The target is an excisionase from Leptotrichiaceae, or possibly a single domain of it. The site in question is formed by helices and adjoining loops from near the two ends of its chain, and it offers a mixture of hydrophobic side chains, charged groups and exposed backbone. The binder is a nanobody of 125 residues, and both chains are numbered sequentially, without an antibody numbering scheme. All structures and binding outcomes described here are computed, and none has been measured.

Target sequence: MKITLTVKEAAEFTKLGEQQIRVGLQRKILPFGIAIGKPSKTRKDFIVYRYHIPIKKVEDYMGIKYDDYLKNIV

Starting nanobody: QVQLVESGGGSVQAGGSLRLSCAASGSISSINAYGWFRQAPGKEREGVAALFPTFGITYYADSVKGRFTVSLDNAKNTVYLQMNSLKPEDTALYYCAARSRKGPGWNRADFYDYWGQGTQVTVSA

A model of the two together, with the target as the first chain:
């Protein structure tokens, strides 16, 4: 059962760029997920991010169901 | 700025058909959904149908499913509502609407930024 999207999947569904999503989640501008940052173990002052993007939140943002989108992208 | 102009309303007997048109102009590349709404006398405005152009996804109110079809002609930037098997309860002022904002629900009027003047549809028994 799929309940979250990757950044790539969210970008495809929303028509936003992948980097636009990453930055938008980091800065809390986009409402459909969170960015979780941890300091790099090997690079000083570098943050490694991972992202949590619930499908339901992306659906609320888009106004359409993810399943309907999947059916219409062939 | 988006302008919407409806046409095609009129009077018809029950069981008849009408096609409404909504010509869109202006900053139309920003539109993420077109909607048809209606308001009957003494009732609240309700969503009838919506079309999301990016993926061609459509939604309909349960009361009109199978009878109404929304479509978009991209070359003319015109949205249509084909209304078949019309019933007296379909009598209402019909509005074309467009939204450029994101948000939940295809049928939430408060998320639609641009509205036409409305076109009257009257269905007699």
């Amino acid at each position: 059962m799929k309940i979250t999207l990757t950044v790539k999947e969210a970008a495809e569904f929303t028509k936003l760029g992948e980097q636009q999503i990453r930055v938008g989640l980091q800065r809390k501008i986009l409402p459909f997920g969170i960015a979780i940052g941890k300091p790099s173990k090997t690079r000083k002052d570098f943050i490694v991010y991972r992202y949590h993007i619930p499908i339901k939140k992306v659906e609320d943002y888009m106004g359409i169901k993810y399943d309907d989108y999947l059916k219409n992208i062939v | 700025q988006v302008q919407l102009v409806e046409s095609g309303g009129g009077s018809v007997q029950a069981g008849g058909s009408l096609r409404l048109s909504c010509a869109a102009s202006g900053s139309i590349s920003s539109i993420n959904a077109y909607g048809w709404f209606r308001q009957a006398p003494g009732k609240e405005r309700e969503g009838v149908a919506a079309l999301f152009p990016t993926f061609g996804i459509t939604y309909y109110a349960d009361s009109v499913k199978g009878r109404f079809t929304v479509s978009l002609d991209n070359a003319k930037n015109t949205v249509y509502l084909q209304m078949n098997s019309l019933k007296p309860e379909d009598t209402a002022l019909y509005y074309c609407a467009a939204r450029s904002r994101k948000g939940p629900g295809w049928n939430r009027a408060d998320f639609y930024d641009y509205w036409g003047q409305g076109t009257q549809v009257t269905v007699s028994a």

In the starting model, the nanobody's CDR2 lies across the target's F13, K15 and the stretch from G63 to I73, while CDR3 meets the target's D60 and Y61. Each round applies several substitutions to the parent sequence, meaning the best design so far, and is judged against it.

Round 1 makes F55→I and Y59→H in CDR2. F55 packs against the target's F13, K15, Y69 and I73, while Y59 rests on the target's I64 and D68 and hydrogen-bonds to D68 and the K65 backbone. The predicted verdict is greatly reduced binding, and the parent sequence stands. The variant cannot be placed reliably on the target. Isoleucine lacks the broad face of a ring and histidine has less reach than tyrosine, so either could loosen the fit.

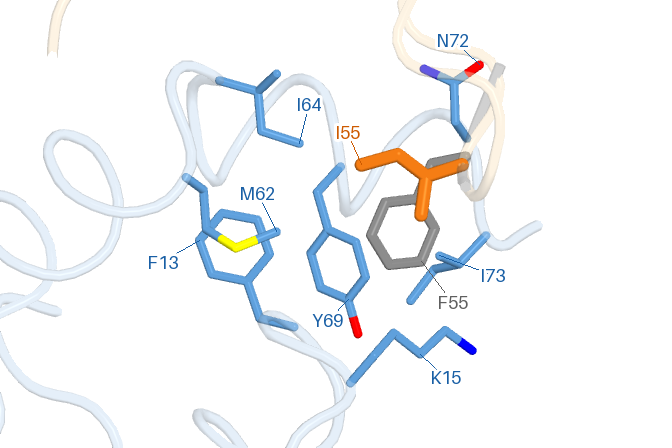
F55→I overlaid on the parent's pose near the target's F13, K15, Y69 and I73, with the old side chain gray, the new one orange and target residues blue. Here and below, any dashes link polar atoms that lie close in one sampled model; the text follows the consensus of the predictions, so the two can differ.

Round 2 combines F55→Y, in that same aromatic patch, with G103→T in CDR3, where the glycine forms a backbone-to-backbone hydrogen bond with the target's Y61. As far as modelled binding goes, the pair is strongly detrimental and is discarded. No dependable pose emerges. A branched side chain may hinder the close approach of the two backbones, although the effect of the added hydroxyl at 55 cannot be separated from this.

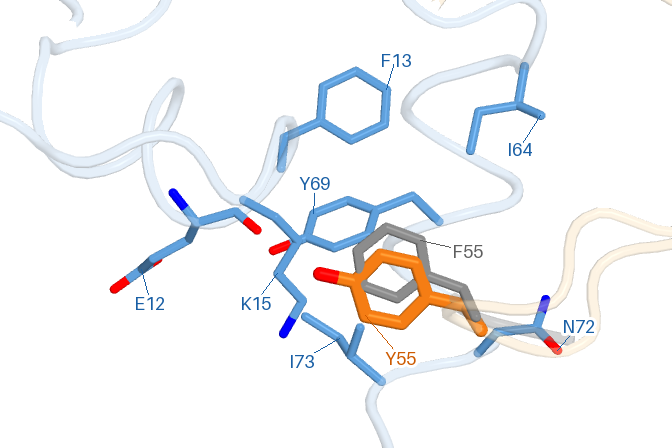
F55→Y overlaid on the parent's pose beside the target's F13, K15, I64 and Y69.

Round 3 introduces R99→K and G105→L in CDR3. R99 only grazes the target's M62 and G63, and G105 is just within reach of that same G63. In the prediction these substitutions appear to impair binding, and neither is kept. The variant's placement is uncertain. Such faint contacts do little to explain the loss, though leucine could restrict a loop shape that glycine allows.

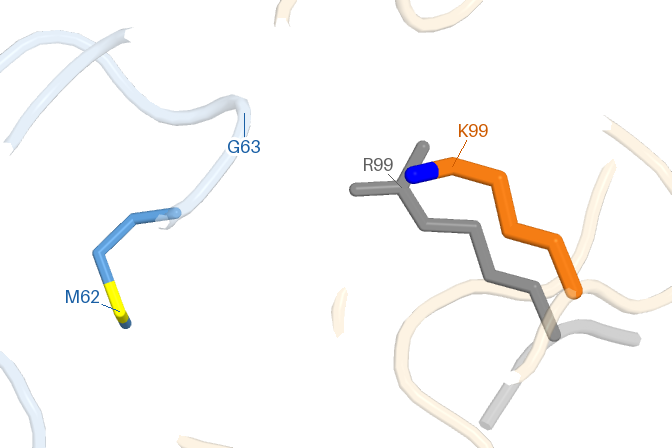
R99→K beside the target's M62 and G63.

Round 4 pairs I57→L with G103→F. I57, in CDR2, lies against the target's I64, D68, Y69 and N72, and G103 holds the backbone bond to the target's Y61. The calculation suggests that this hurts binding badly, so the parent is retained. No convincing complex forms. Leucine preserves hydrophobicity while changing shape, but a phenyl ring where there was no side chain is plausibly the greater disturbance.

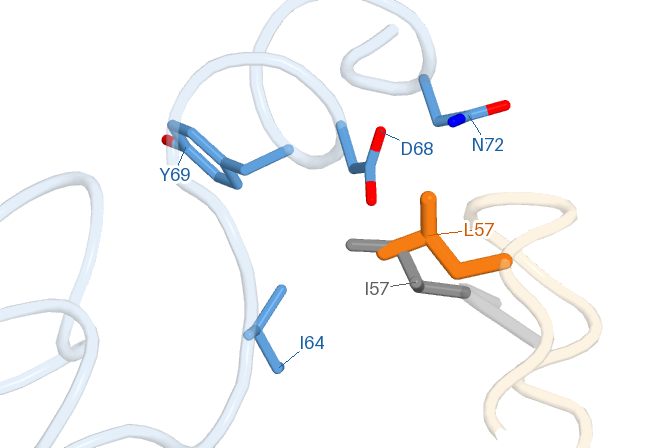
I57→L among the target's I64, D68, Y69 and N72.

Round 5 makes T54→G, F55→Y and A109→E. T54 packs on the target's K15, F55 sits against the target's F13, K15, Y69 and I73, and A109 in CDR3 has no lasting contact. Incorporating the three is expected to boost affinity, and the variant becomes the parent sequence.

G54 now hydrogen-bonds to the target's K15 through its backbone. Y55 bonds to the backbone of the target's F13 and T14, packs against F13, K15, M62, I64 and Y69, and uses its own backbone to bond to the target's N72. In CDR3, R99 gains a hydrogen bond to the target's M62 backbone and G103 gains one to the G63 backbone, while E109 stays clear of the interface. Tyrosine seems suited to a hydrophobic patch edged by free backbone groups, and glycine may give it room to settle. Since the same tyrosine was part of the loss in round 2, its context evidently matters, and no single substitution can take the credit.

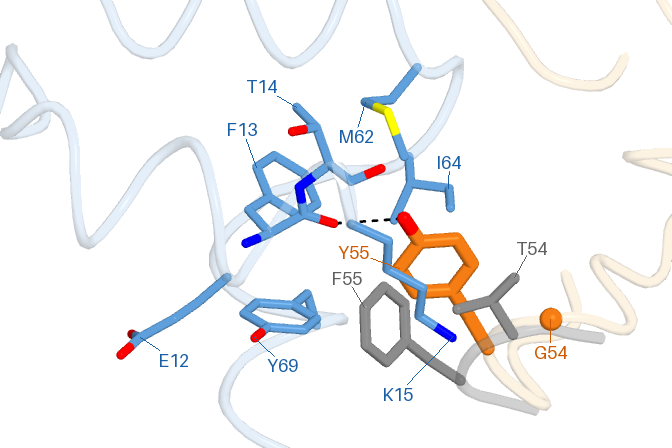
F55→Y and T54→G near the target's F13, T14, K15, M62, I64 and Y69.

Round 6 tests Y55→L and G103→I, replacing the tyrosine in that network and the glycine now bonded to the backbone of the target's Y61 and G63. The computed verdict is reduced binding, and the parent is unchanged. The nanobody adopts a different pose, in which L55 has no stable partner and I103 merely brushes the target's T14, K15 and M62. Hydrophobic bulk alone apparently cannot replace the hydrogen bonds at these positions.

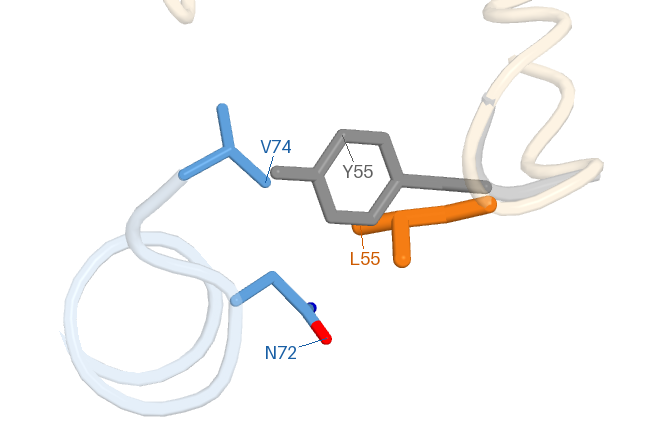
Y55→L near the target's N72 and V74, with the parent laid onto the variant's pose.

Round 7 brings Y55→R, Y59→V and R99→E. Y55 occupies the patch around the target's F13, Y59 bonds to the target's K65 backbone and D68, and R99 bonds to the target's M62 backbone. For predicted binding the set is highly detrimental, and it is dropped. The model finds no trustworthy arrangement. Arginine puts a charge in a largely hydrophobic patch, and neither valine nor glutamate can donate the side-chain hydrogen bond of its predecessor, so all three are suspect.

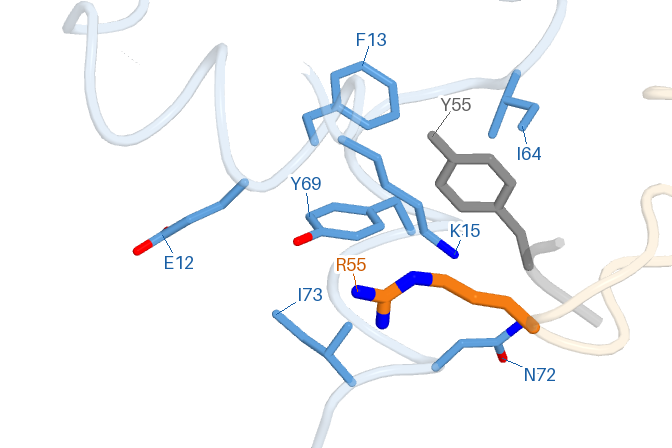
Y55→R overlaid on the parent's pose beside the target's F13, K15, I64 and Y69.

Round 8 makes F52→Y, Y55→N and P104→D. F52 in CDR2 covers the target's G63 and I64, Y55 packs between the target's F13 and Y69, and P104 in CDR3 leans on the target's D60. Together they appear to impair modelled binding severely and are not carried forward. No pose is well supported. Asparagine gives up the aromatic surface, and aspartate at 104 would bring a negative charge close to the target's D60.

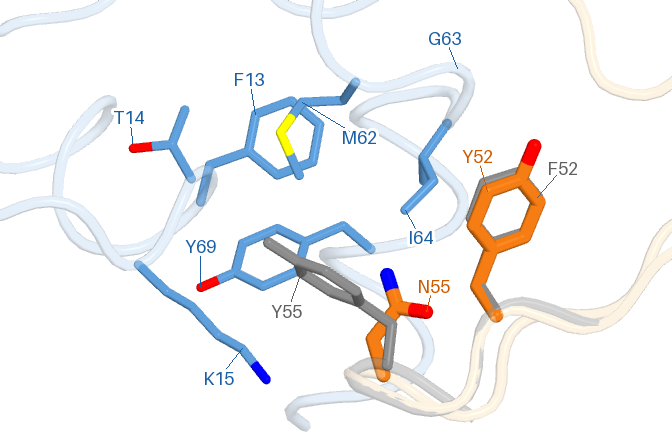
Y55→N and F52→Y overlaid on the parent's pose near the target's F13, K15, G63, I64 and Y69.

Round 9 replaces three glycines through G54→E, G56→K and G103→K. G54 bonds to the target's K15, G56 lightly touches the target's N72, and G103 pairs with the backbone of the target's Y61 and G63. The change is predicted to hurt binding greatly, leaving the parent in place. The complex is no longer well defined. Glutamate might seem a natural partner for the target's lysine, but long charged side chains probably fit poorly where the loops approach through their backbones.

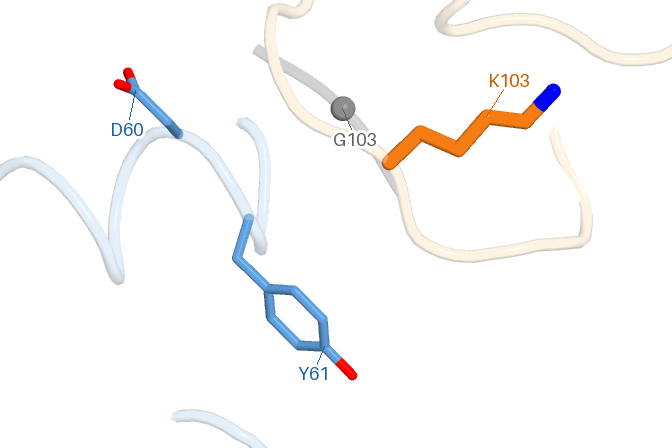
G103→K beside the target's D60 and Y61.

Round 10 combines F52→Y, G103→M and P104→R, whose original residues meet the target at G63 and I64, at the Y61 and G63 backbone, and at D60, respectively. Incorporating them is expected to reduce affinity sharply, and they are set aside. There is no reliable pose, and so no evidence of a salt bridge from arginine to the target's D60. Losing both glycine and proline may undo the shape of the CDR3 turn, and the hydroxyl at 52 may be a further burden.

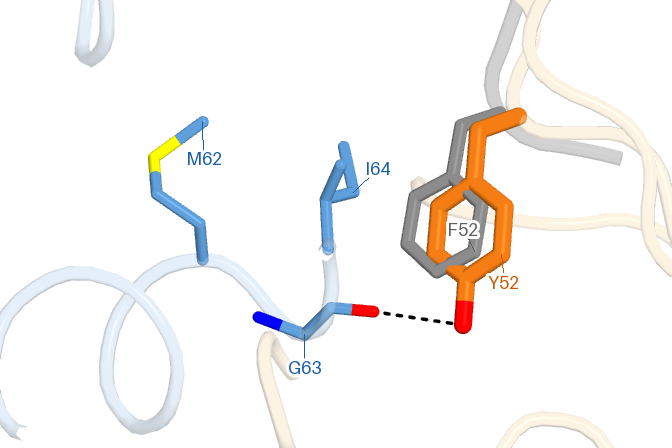
F52→Y near the target's M62, G63 and I64.

Round 11 makes Y55→F and Y59→S. The two tyrosines bond to the target's F13 and T14 backbone and to its K65 backbone and D68, respectively. The predicted verdict is much weaker binding, so both tyrosines stay. The variant has no secure placement. Phenylalanine was accommodated in the starting design, which casts more suspicion on serine, probably too short to cover the target's I64 or reach the same partners.

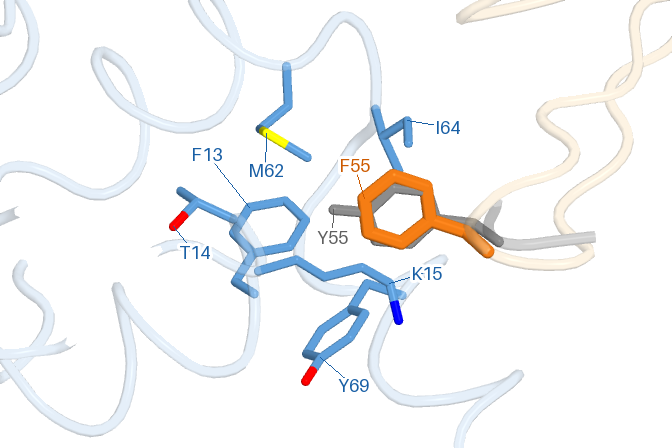
Y55→F among the target's F13, T14, K15, M62, I64 and Y69.

Round 12 introduces G56→S, Y59→M and P104→A. G56 skims the target's N72, Y59 both packs and bonds around the target's I64, K65 and D68, and P104 contacts the target's D60. As far as computed binding goes, the combination is very detrimental and is rejected. No firm pose results. Methionine offers hydrophobic surface but no hydroxyl, and the other two substitutions may alter the loop turns.

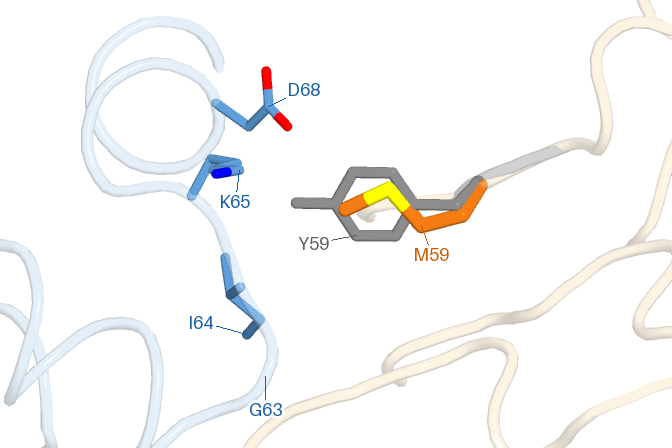
Y59→M overlaid on the parent's pose beside the target's G63, I64, K65 and D68.

Round 13 joins Y55→F with I57→T. Y55 bonds to the target's F13 and T14 backbone, and I57 packs on the target's I64, D68 and Y69. The pair appears to impair predicted binding heavily, and the parent is kept. The model cannot settle on a complex. Deleting the hydroxyl while making a nearby packing residue smaller and more polar plausibly weakens CDR2 in two ways at once.

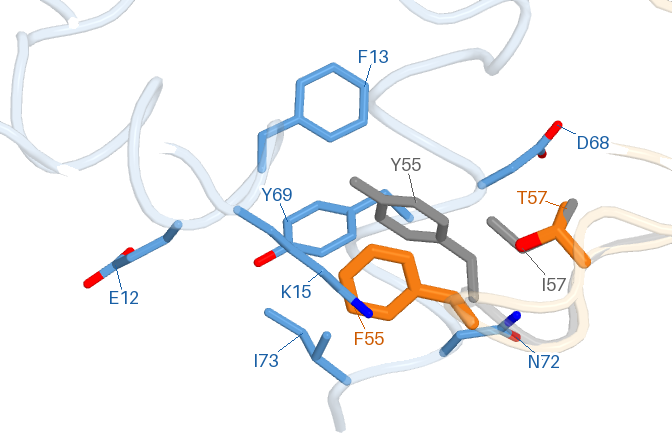
Y55→F and I57→T overlaid on the parent's pose near the target's F13, K15, D68, Y69 and N72.

Round 14 makes R101→A and K102→P in CDR3. R101 has no persistent contact, and K102 packs against the target's Y61. The calculation suggests that this helps binding, and the variant becomes the parent sequence. P102 still packs on that tyrosine and A101 makes no steady contact, while F52 loses touch with the target's G63, I57 with its I64, and P104 with its D60. The contacts therefore do not explain the gain. Proline may stiffen the loop just ahead of G103, or the removal of two positive charges may help.

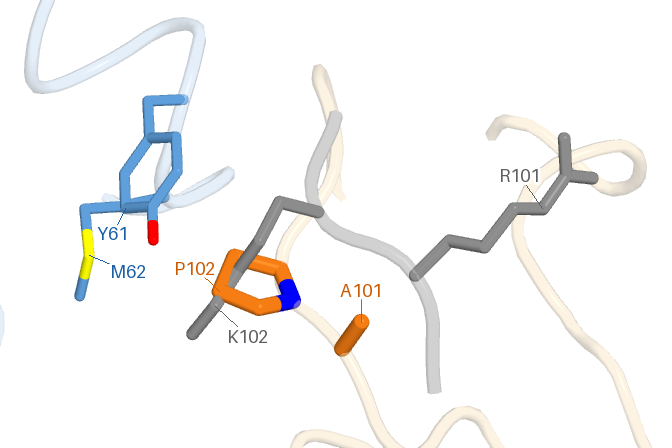
K102→P and R101→A near the target's Y61 and M62.

Round 15 tests N32→Y in CDR1 and D110→E in CDR3, where neither original residue consistently touches the target. Incorporating them is predicted to boost affinity, and both are carried forward. Y32 packs on the target's M62 and hydrogen-bonds to its backbone, while R99 loses its own bond to that backbone and P104 regains the target's D60. E110 remains out of contact. Tyrosine is the likelier contributor because it supplies both packing and a polar bond, although it is not tested alone.

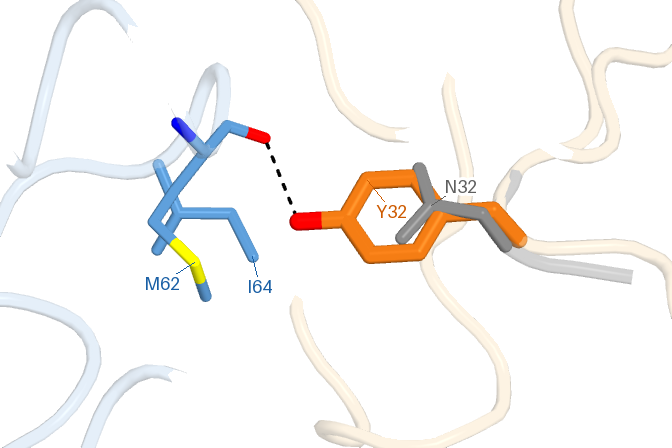
N32→Y beside the target's M62 and I64.

Round 16 makes F52→R and G54→T. F52 rests on the target's I64, and G54 bonds through its backbone to the target's K15. The modelled verdict is greatly reduced binding, and the parent stands. No credible pose is found. Arginine is a poor match for an isoleucine surface, and threonine, though tolerated beside the original F55, may crowd the arrangement around Y55.

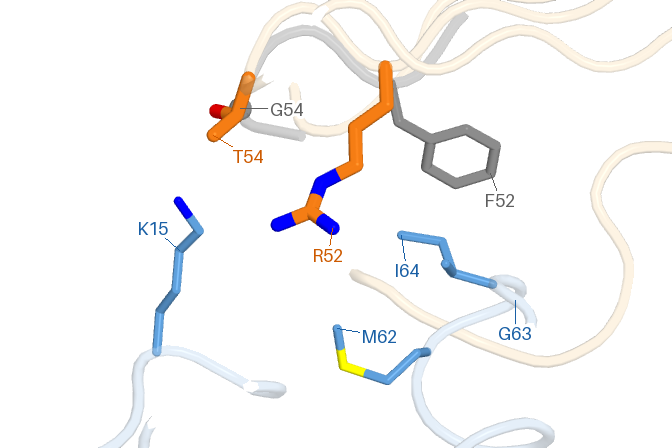
F52→R and G54→T overlaid on the parent's pose near the target's K15, M62, G63 and I64.

The best design is that of round 15, which carries N32→Y, T54→G, F55→Y, R101→A, K102→P, A109→E and D110→E. Its interface is modelled with confidence, and it is predicted to bind far better than the starting nanobody.

Final sequence: QVQLVESGGGSVQAGGSLRLSCAASGSISSIYAYGWFRQAPGKEREGVAALFPGYGITYYADSVKGRFTVSLDNAKNTVYLQMNSLKPEDTALYYCAARSAPGPGWNREEFYDYWGQGTQVTVSA

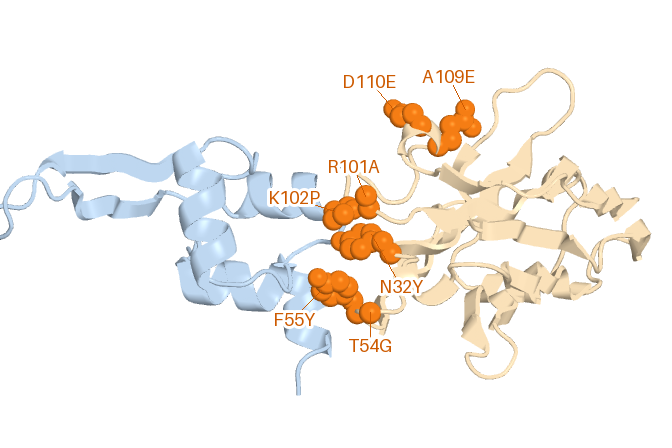
The whole final complex, with the target pale blue, the binder pale orange and side chains that differ from the start shown as orange spheres.

The predictions favor a binder that covers this target's hydrophobic surface while hydrogen-bonding to its exposed backbone. Tyrosines do both at three positions: 55 in the patch formed by the target's F13, K15, M62, I64 and Y69, 59 at its I64, K65 and D68, and 32 at its M62. Nonpolar packing supports them, with F52 on the target's I64 and I57 along its D68, Y69 and N72. Glycine is favored at 54, 56 and 103, where the binder's backbone bonds to the target's K15, N72, and Y61 and G63, respectively. Prolines flank G103 and rest on the target's Y61 and D60.

The same predictions argue against any side chain at 103, against charged or nonaromatic residues at 52 and 55, and against replacing Y59 or P104. Because every round changes several residues together, these preferences are inferred from recurring patterns, and none is established for a single position in isolation.